Researcher: The target is a tail fiber protein from unclassified Caudoviricetes, possibly a single domain of it: MLYRIQSTALGQSGNTLLILPNATITVRDANGDLARLYADPDEITEIPNPTLSDAAGGYDFYVEYGDYYDITVALNGQSVDDRVYPIDMGLGARVDAAAATATEQAGIATTKAGESNASAVTSQAWAESDTAPGDPGTKSAKTWAGEAAGDATAAAGSAAKAELFDGPKFNTIALMALYEDAKAGDVATVLSAFNGGVEHFDWIEGVA

The starting nanobody, numbered sequentially along its chain, is: EVQLVESGGGLVQAGGSLRLSCVASGITIEDDQLAWYRQPPGNERDWVATISDDGTNYADSVKGRFTVSRDNAKNTLYLQMNSLEPEDTATYYCWDHTNNIWGQGTLVTVSS

Structure prediction before any mutation:
Amino acid sequence: MLYRIQSTALGQSGNTLLILPNATITVRDANGDLARLYADPDEITEIPNPTLSDAAGGYDFYVEYGDYYDITVALNGQSVDDRVYPIDMGLGARVDAAAATATEQAGIATTKAGESNASAVTSQAWAESDTAPGDPGTKSAKTWAGEAAGDATAAAGSAAKAELFDGPKFNTIALMALYEDAKAGDVATVLSAFNGGVEHFDWIEGVA
Amino acid sequence: EVQLVESGGGLVQAGGSLRLSCVASGITIEDDQLAWYRQPPGNERDWVATISDDGTNYADSVKGRFTVSRDNAKNTLYLQMNSLEPEDTATYYCWDHTNNIWGQGTLVTVSS
């Protein structure tokens, strides 16, 4: 974006200001170097420096923003110097817009950090919570593992008890009473107890 | 096609004369503000002379030695350079300020 310099070449004759057509317009930057001049704000069409005032004495061109420019208007051995300060009058608005964008992006970053934290908390709940990590009835992986371990313990206990019932089997209680090889700690199974079910009996030593 | 074509440059001894021509095609230069610029070797382009309907104007370094003129019938801008000095060594360009069009340049070398 370029700064526009637009003015009229003027001279003085007595008390009269005169418009100066075809005057030379020399533009120097703060270093004393000839500035680059453009006919357009987009830096497409460069014009010479020194350039010329037109038939109406006007000059109209663009320069880069900078500290200042010294302008010399000269005609017929006379010259007039002026200084312009190419302040970007839109700078405040551009700084304000950039600040607003930065504030918006900081807000977005804060929201995303909160979402990331919420996701981490949710993930931890699904891994480790002692209570339902989601809807009622859901279980964490830790809870499922604990229940599986408990089920395995219960299955081992049932298997151990089934081994105790691998002793002698009798059709009736009367047949069990006739069994001569019983020892304390043995378990006998009666397949046809008086209640119509299977009964398990512990033998106690010295008792028949 | 719009263009300006300079000619008449060359090698000349100090104190000599050259006449440069700038022929326009694709435009009519009558009523235009026209100028000669020069670029000495290794230096920036300097203004030399201007011609318009309001008259002529010259850089101080060439006043009295150079004369700018035009021939509207030939659509041509001229620069008569007299009493040439080694400091006049440069590539000379014509410029149509009204249309912002440059020529390609013609080299003038002034030997001691």
């Amino acid at each position: 974006m370029l700064y526009r310099i637009q003015s009229t070449a003027l001279g003085q004759s007595g008390n009269t200001l005169l418009i100066l057509p075809n005057a030379t317009i020399t533009v120097r930057d703060a270093n004393g170097d000839l500035a680059r001049l453009y006919a357009d704000p987009d830096e497409i069409t460069e014009i010479p420096n020194p350039t010329l005032s037109d038939a109406a004495g006007g000059y109209d061109f663009y320069v880069e923003y900078g500290d200042y420019y010294d302008i010399t208007v000269a005609l017929n051995g006379q010259s007039v110097d002026d200084r312009v300060y190419p302040i970007d009058m839109g700078l405040g608005a551009r700084v304000d817009a950039a600040a607003a964008t930065a504030t918006e992006q900081a807000g977005i970053a804060t929201t995303k950090a909160g979402e990331s934290n919420a996701s981490a908390v949710t993930s931890q709940a699904w891994a480790e919570s002692d209570t339902a990590p989601g809807d009622p009835g859901t279980k964490s992986a830790k809870t499922w593992a604990g229940e599986a371990a408990g089920d395995a313990t219960a299955a081992a206990g049932s298997a151990a008890k089934a081994e105790l019932f691998d002793g002698p089997k009798f059709n009736t209680i009367a047949l069990m009473a006739l069994y001569e090889d019983a020892k304390a700690g043995d378990v006998a199974t009666v397949l046809s107890a008086f209640n119509g079910g299977v009964e398990h009996f512990d033998w106690i030593e010295g008792v028949a | 096609e719009v263009q300006l074509v300079e000619s008449g440059g060359g090698l000349v001894q100090a104190g000599g004369s050259l006449r440069l021509s700038c022929v326009a095609s694709g435009i009519t230069i009558e009523d235009d503000q026209l100028a000669w610029y020069r670029q000495p070797p290794g230096n920036e382009r300097d203004w030399v002379a201007t011609i318009s309907d309001d008259g002529t104007n010259y850089a101080d370094s060439v006043k009295g030695r150079f004369t700018v003129s035009r021939d509207n019938a030939k659509n041509t801008l001229y620069l008569q350079m007299n009493s040439l000095e080694p400091e006049d060594t440069a590539t000379y360009y014509c410029w149509d300020h009204t249309n912002n069009i440059w020529g390609q340049g013609t080299l003038v070398t002034v030997s001691s």

Modeller: Every structure and outcome here comes from computational prediction, with no binding measurements behind it.

Researcher: What happens with T50->A + D54->G + H97->T in the binder's CDR2 and CDR3?

Modeller: This mutant scores below the starting design, which remains the parent. In that parent, binder T50 rests against target N22 and L52, while binder D54 only grazes target P21 and N22. Binder H97 lies against target L52 and D54 and hydrogen bonds to the L52 backbone. All three side chains shrink, so lost packing is a plausible cause. However, the mutant has no reliable predicted pose, and the blame cannot be assigned to any one substitution.

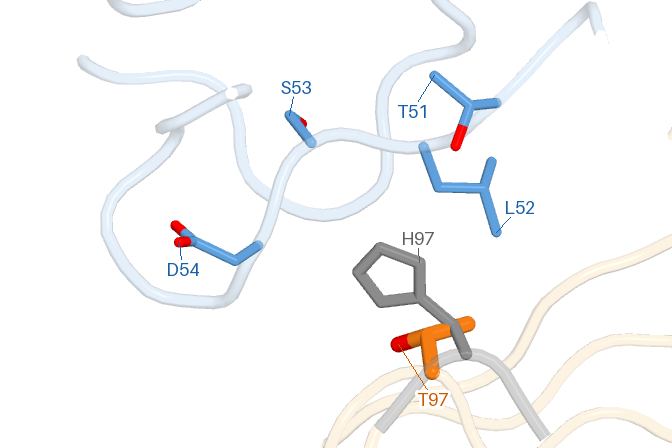
H97->T beside target T51, L52, S53 and D54, with the old side chain in gray, the new one in orange and target residues in blue. Throughout, dashed lines are the polar contacts of just the one model drawn; the text follows the consensus of the predictions, so the two can differ.

Researcher: How does A35->W in CDR1 fare?

Modeller: It is predicted to impair binding severely. The methyl group of binder A35 just reaches target L52, and with tryptophan there the nanobody cannot be placed on the target with confidence. The likely reason is that an indole ring needs far more room than is available. A light contact does not necessarily mean there is a cavity to fill.

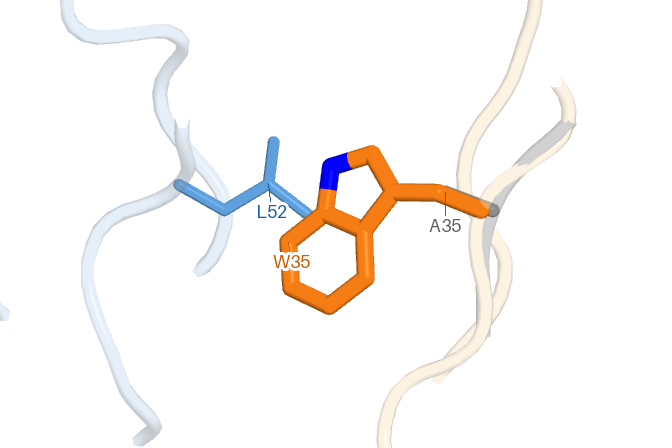
A35->W near target L52, with the mutant laid onto the parent's pose.

Researcher: And T50->S in CDR2?

Modeller: That scores far above the parent and takes its place. Threonine packs against target N22 and L52; serine keeps the L52 contact and forms a hydrogen bond to N22. Nearby, binder N57 gains a hydrogen bond to the target's N22 backbone, and binder Q33 settles against target L52. In exchange, binder E44 leaves target L34 and binder S52 loses its hydrogen bond to target N22. Serine retains threonine's hydroxyl without the methyl branch, which probably lets the polar groups around N22 line up better.

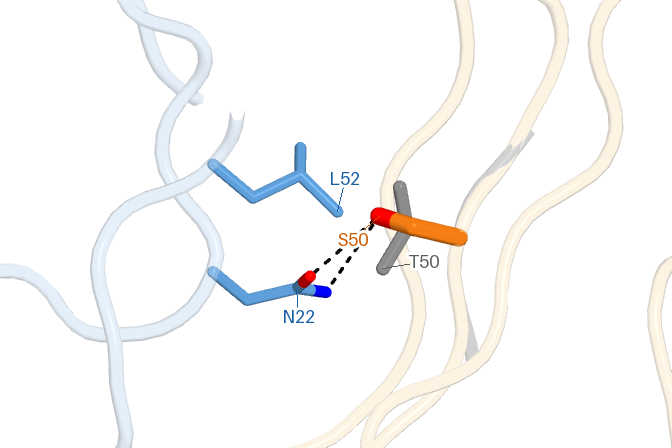
T50->S with target N22 and L52.

Researcher: With S50 carried forward, what does N57->S in CDR2 do?

Modeller: The mutant falls far below the parent. Binder N57 hydrogen bonds to the backbone of target N22 and leans on target L75, whereas serine only brushes target N22, L75 and N76. Binder Q33 also trades its packing on target L52 for target D54. Serine is still polar, but it seems too short to span the gap that asparagine's amide bridges.

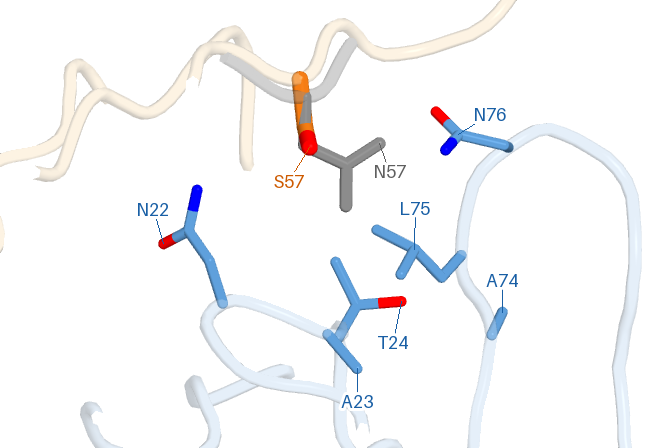
N57->S among target N22, A23, T24, A74, L75 and N76.

Researcher: What about N57->Y at the same position?

Modeller: Tyrosine is also predicted to impair binding, though less than serine. Its ring packs against target N22 and L75, but the backbone hydrogen bond is gone. Binder S50 loses its hydrogen bond to target N22 too, and binder Q33 and W47 come away from target L52 and P50, respectively. The starting design's E44 and S52 contacts return without making up the difference. Together, the two mutants suggest that reaching L75 has some value, while asparagine offers both reach and suitable hydrogen bonding.

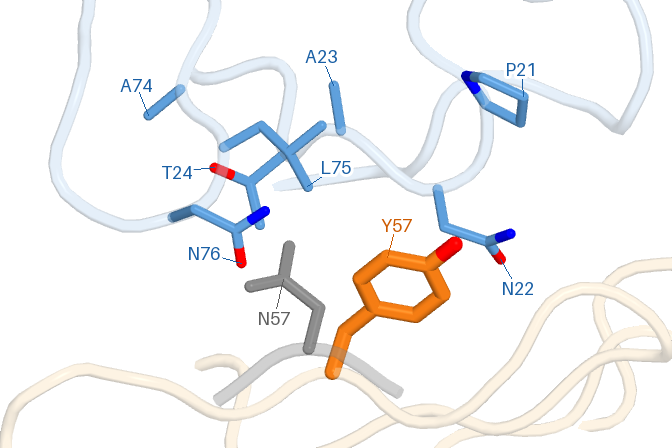
N57->Y with target P21 to T24 and A74 to N76.

Researcher: Back at binder position 50, how does S50->M compare?

Modeller: It scores far below the parent. Methionine lies against target N22 and L52, much as threonine does, but lacks serine's hydrogen bond to N22. Binder D54 also loses its packing against target P21. A hydrophobic side chain might look attractive beside a leucine, yet this spot appears to suit a small residue that can also satisfy the target's asparagine.

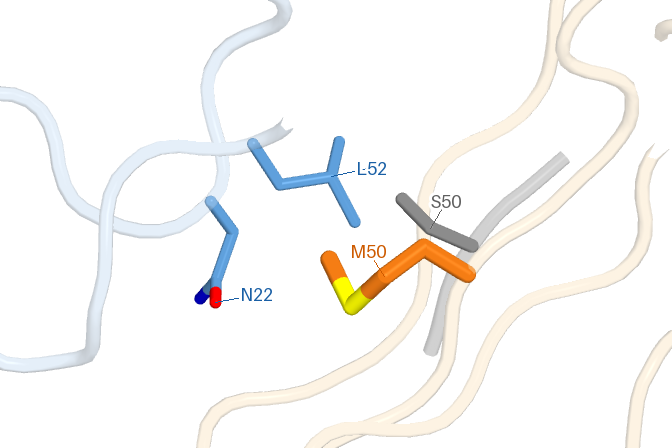
S50->M next to target N22 and L52.

Researcher: What comes of Q33->A + A35->M + G55->R, across CDR1 and CDR2?

Modeller: The combination is predicted to impair binding greatly, and it yields no trustworthy pose. In the parent, binder Q33 hydrogen bonds to target N22 and the backbone of target S53 while resting on target L52. Alanine's side chain cannot make those bonds. Binder A35 and G55 only skim target L52 and N22, respectively, and both become much larger. Lost hydrogen bonds, crowding or both could be responsible, but this mutant does not separate them.

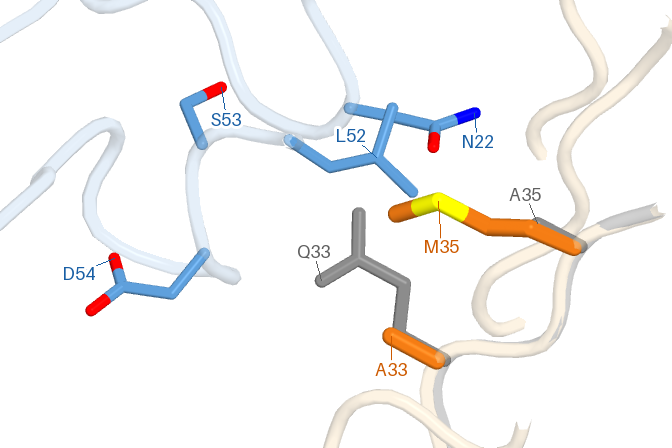
Q33->A + A35->M laid onto the parent's pose, with target N22, L52, S53 and D54.

Researcher: What is the prediction for T56->I in CDR2?

Modeller: Isoleucine scores below the parent's threonine. Either side chain makes only marginal contact with target N22, so the contacts do not explain the drop. The substitution replaces a hydroxyl with a hydrophobic group, which might suit the loop less well, but that is conjecture.

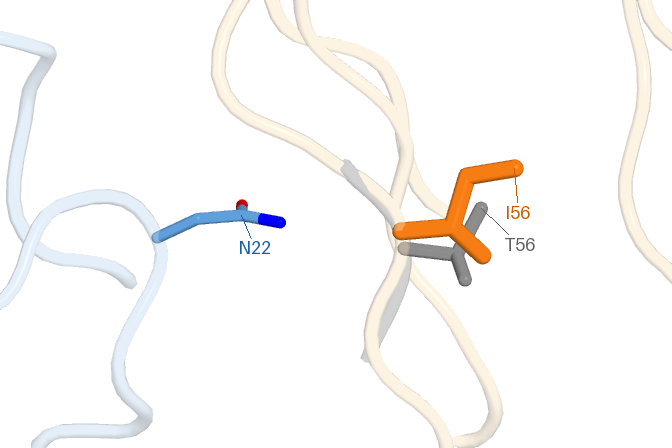
T56->I near target N22.

Researcher: And S50->R + H97->D + N100->R, in CDR2 and CDR3?

Modeller: This mutant lands far below the parent, with no dependable placement on the target. It removes the binder's S50 hydroxyl, which bonds to target N22, and its H97 ring, which bonds to the target's L52 backbone. Binder N100 sits at the fringe, scarcely reaching target T45, E46 and I47. Arginine may be too large at position 50, as methionine appears to be, and aspartate at 97 may be repelled by target D54. Neither idea is tested separately here.

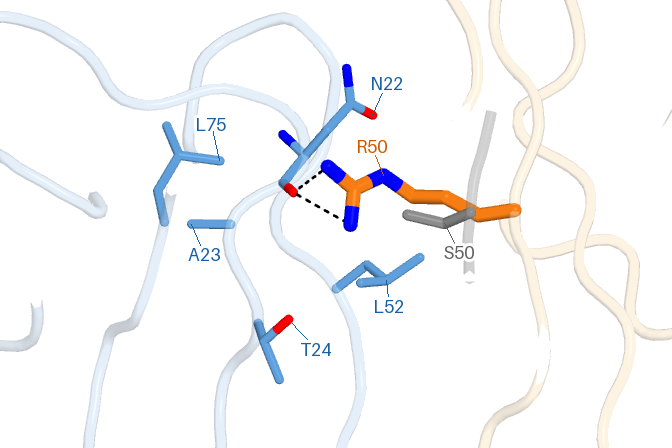
S50->R with target N22, A23, T24, L52 and L75.

Researcher: How does G55->Y in CDR2 do?

Modeller: It is predicted to impair binding. Glycine hardly meets target N22, and tyrosine, for all its size, only grazes target P21 and N22. Meanwhile, binder D54 stops packing against target P21. The ring seems to disturb the neighboring part of the loop without adding a useful contact of its own.

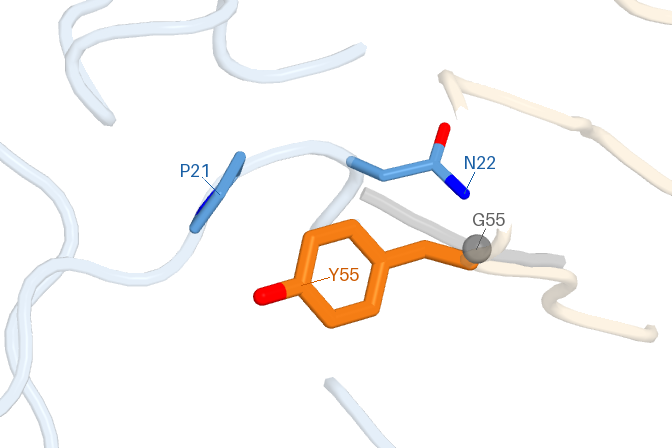
G55->Y beside target P21 and N22.

Researcher: What about T56->Y, one residue along?

Modeller: That scores about level with the parent and is not carried forward. Tyrosine, like threonine, makes only glancing contact with target N22. Since a large ring is tolerated, size alone cannot account for the isoleucine result. This side chain appears to contribute little directly to the interface.

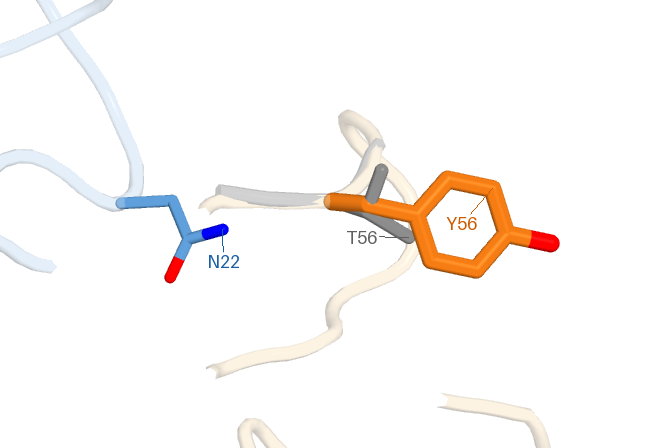
T56->Y near target N22.

Researcher: What happens with I51->E + D54->S + G55->N, all in the binder's CDR2?

Modeller: The set is predicted to improve binding, and all three substitutions join S50 in the new parent. Binder E51 is as marginal to target N22 as isoleucine is, and binder S54 touches target P21 more lightly than aspartate does. The conspicuous change is at binder N55. Where glycine hardly engages, asparagine hydrogen bonds to the target's P21 backbone, packs against target N22, and bonds to N22 through both its side chain and its backbone.

Elsewhere, the backbone of binder S50 gains a hydrogen bond to target N22, binder S52 packs against that same residue, and binder H97 packs against target L52. An amide can both donate and accept hydrogen bonds, which makes N55 a plausible contributor on this polar patch. Still, the gain belongs to the set, because no mutant isolates it.

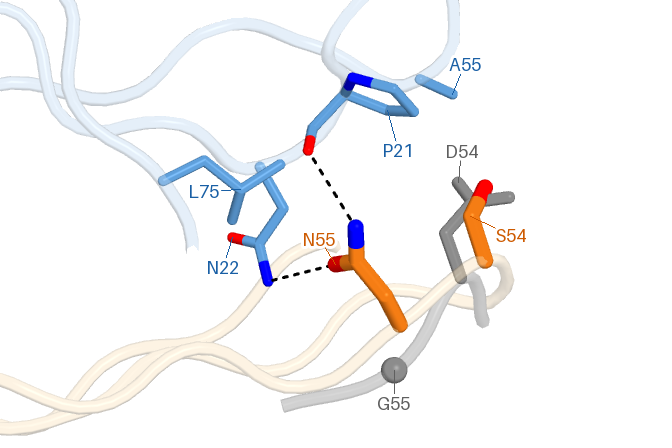
G55->N + D54->S with target P21, N22, A55 and L75.

Researcher: From that parent, what does W95->F in CDR3 do?

Modeller: It scores far below the parent. Binder W95 spans target P48 and L52, while phenylalanine contacts target I47 and P48 and lets go of L52. The pose shifts, and CDR2 is affected: the backbones of binder S50 and N55 lose their hydrogen bonds to target N22, and N55 loses its bond to the target's P21 backbone. The broad indole probably holds the nanobody in register across the hydrophobic patch, a job the smaller ring does not reproduce.

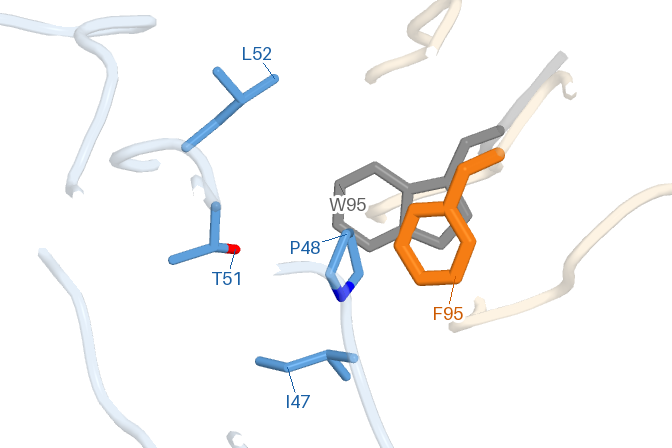
W95->F with target I47, P48, T51 and L52.

Researcher: And S52->H in CDR2?

Modeller: Histidine here is predicted to impair binding sharply. Binder S52 tucks against target N22, but histidine lies against target A55 instead. The backbone of binder S50 loses its hydrogen bond to target N22, and the side chain of binder N55 loses its bonds to target N22 and the P21 backbone. The ring is likely too bulky to let this loop close around N22.

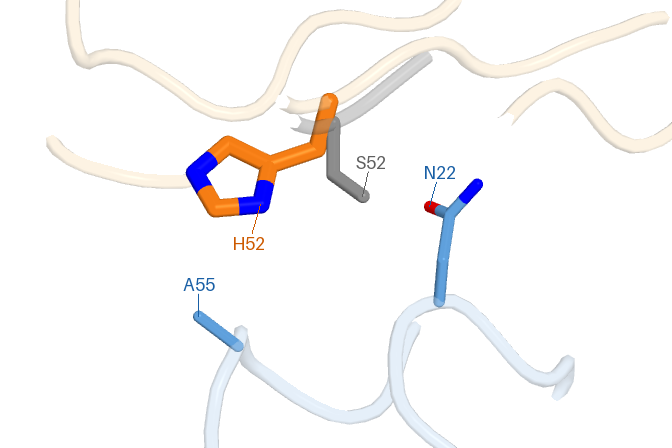
S52->H beside target N22 and A55.

Researcher: How does H97->F in CDR3 turn out?

Modeller: It scores above the parent and is kept. Phenylalanine preserves histidine's packing against target L52 and D54, although it cannot make the hydrogen bond to the L52 backbone. Binder Q33 gains packing against target N22, the backbone of binder T56 hydrogen bonds to target N76, and binder N57 bonds to the target's A74 backbone. Binder W47 loses its contact with target L52. A more hydrophobic ring may suit the leucine better, and together with the new CDR2 bonds that apparently outweighs the losses.

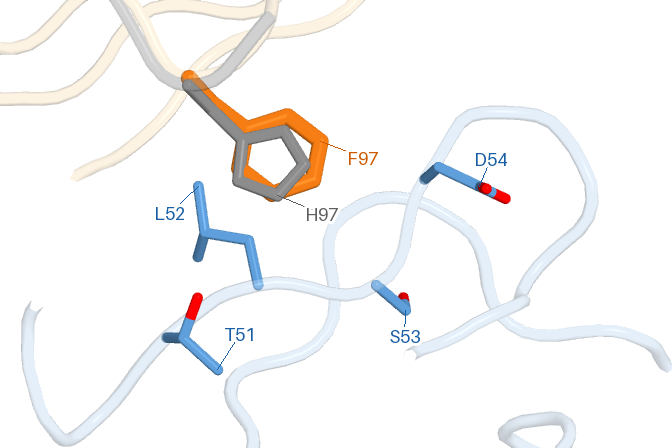
H97->F with target T51, L52, S53 and D54.

Researcher: Which design is best overall?

Modeller: The one carrying T50->S + I51->E + D54->S + G55->N + H97->F. It scores far above the starting design, and its interface is predicted with confidence. Its sequence is: EVQLVESGGGLVQAGGSLRLSCVASGITIEDDQLAWYRQPPGNERDWVASESDSNTNYADSVKGRFTVSRDNAKNTLYLQMNSLEPEDTATYYCWDFTNNIWGQGTLVTVSS

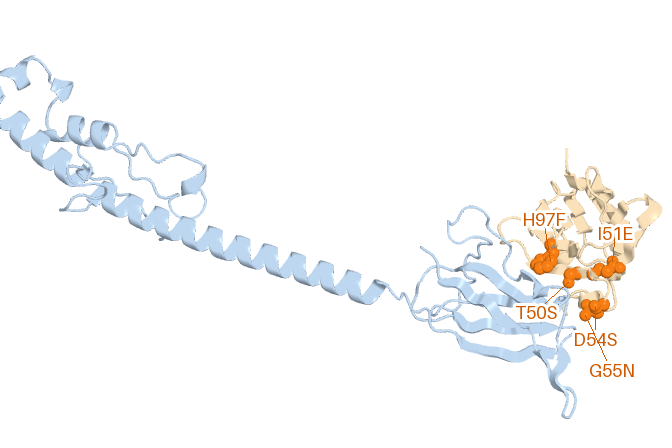
The whole final complex, with the target in pale blue, the binder in pale orange and the side chains that differ from the start as orange spheres.

Researcher: So what does this target want from a binder?

Modeller: The predictions favor a close polar fit around target N22, next to aromatic packing on target P48 and L52. On the polar side, that means small serines at binder positions 50 and 52, and amides at 33, 55 and 57. Binder N57 also links to the backbone of target A74 and N76. Single substitutions support S50, S52 and N57, whereas the case for Q33 and N55 rests on modelled contacts and combined mutants.

On the hydrophobic side, the predictions favor tryptophan at binder position 95, bridging target P48 and L52, and phenylalanine at 97, against target L52 and D54. The binder's framework residues Y37, W47 and W102 add contacts around target P48 and P50, though no mutant tests them.

They disfavor bulk at binder positions 35, 50 and 52, a smaller ring at 95, tyrosine at 55, isoleucine at 56, and serine or tyrosine in place of N57. Simply enlarging a side chain that lightly touches the target brings no predicted gain in these mutants. The favored designs keep CDR2 hydrogen bonded around target N22 while the aromatic residues cover the neighboring prolines and leucine.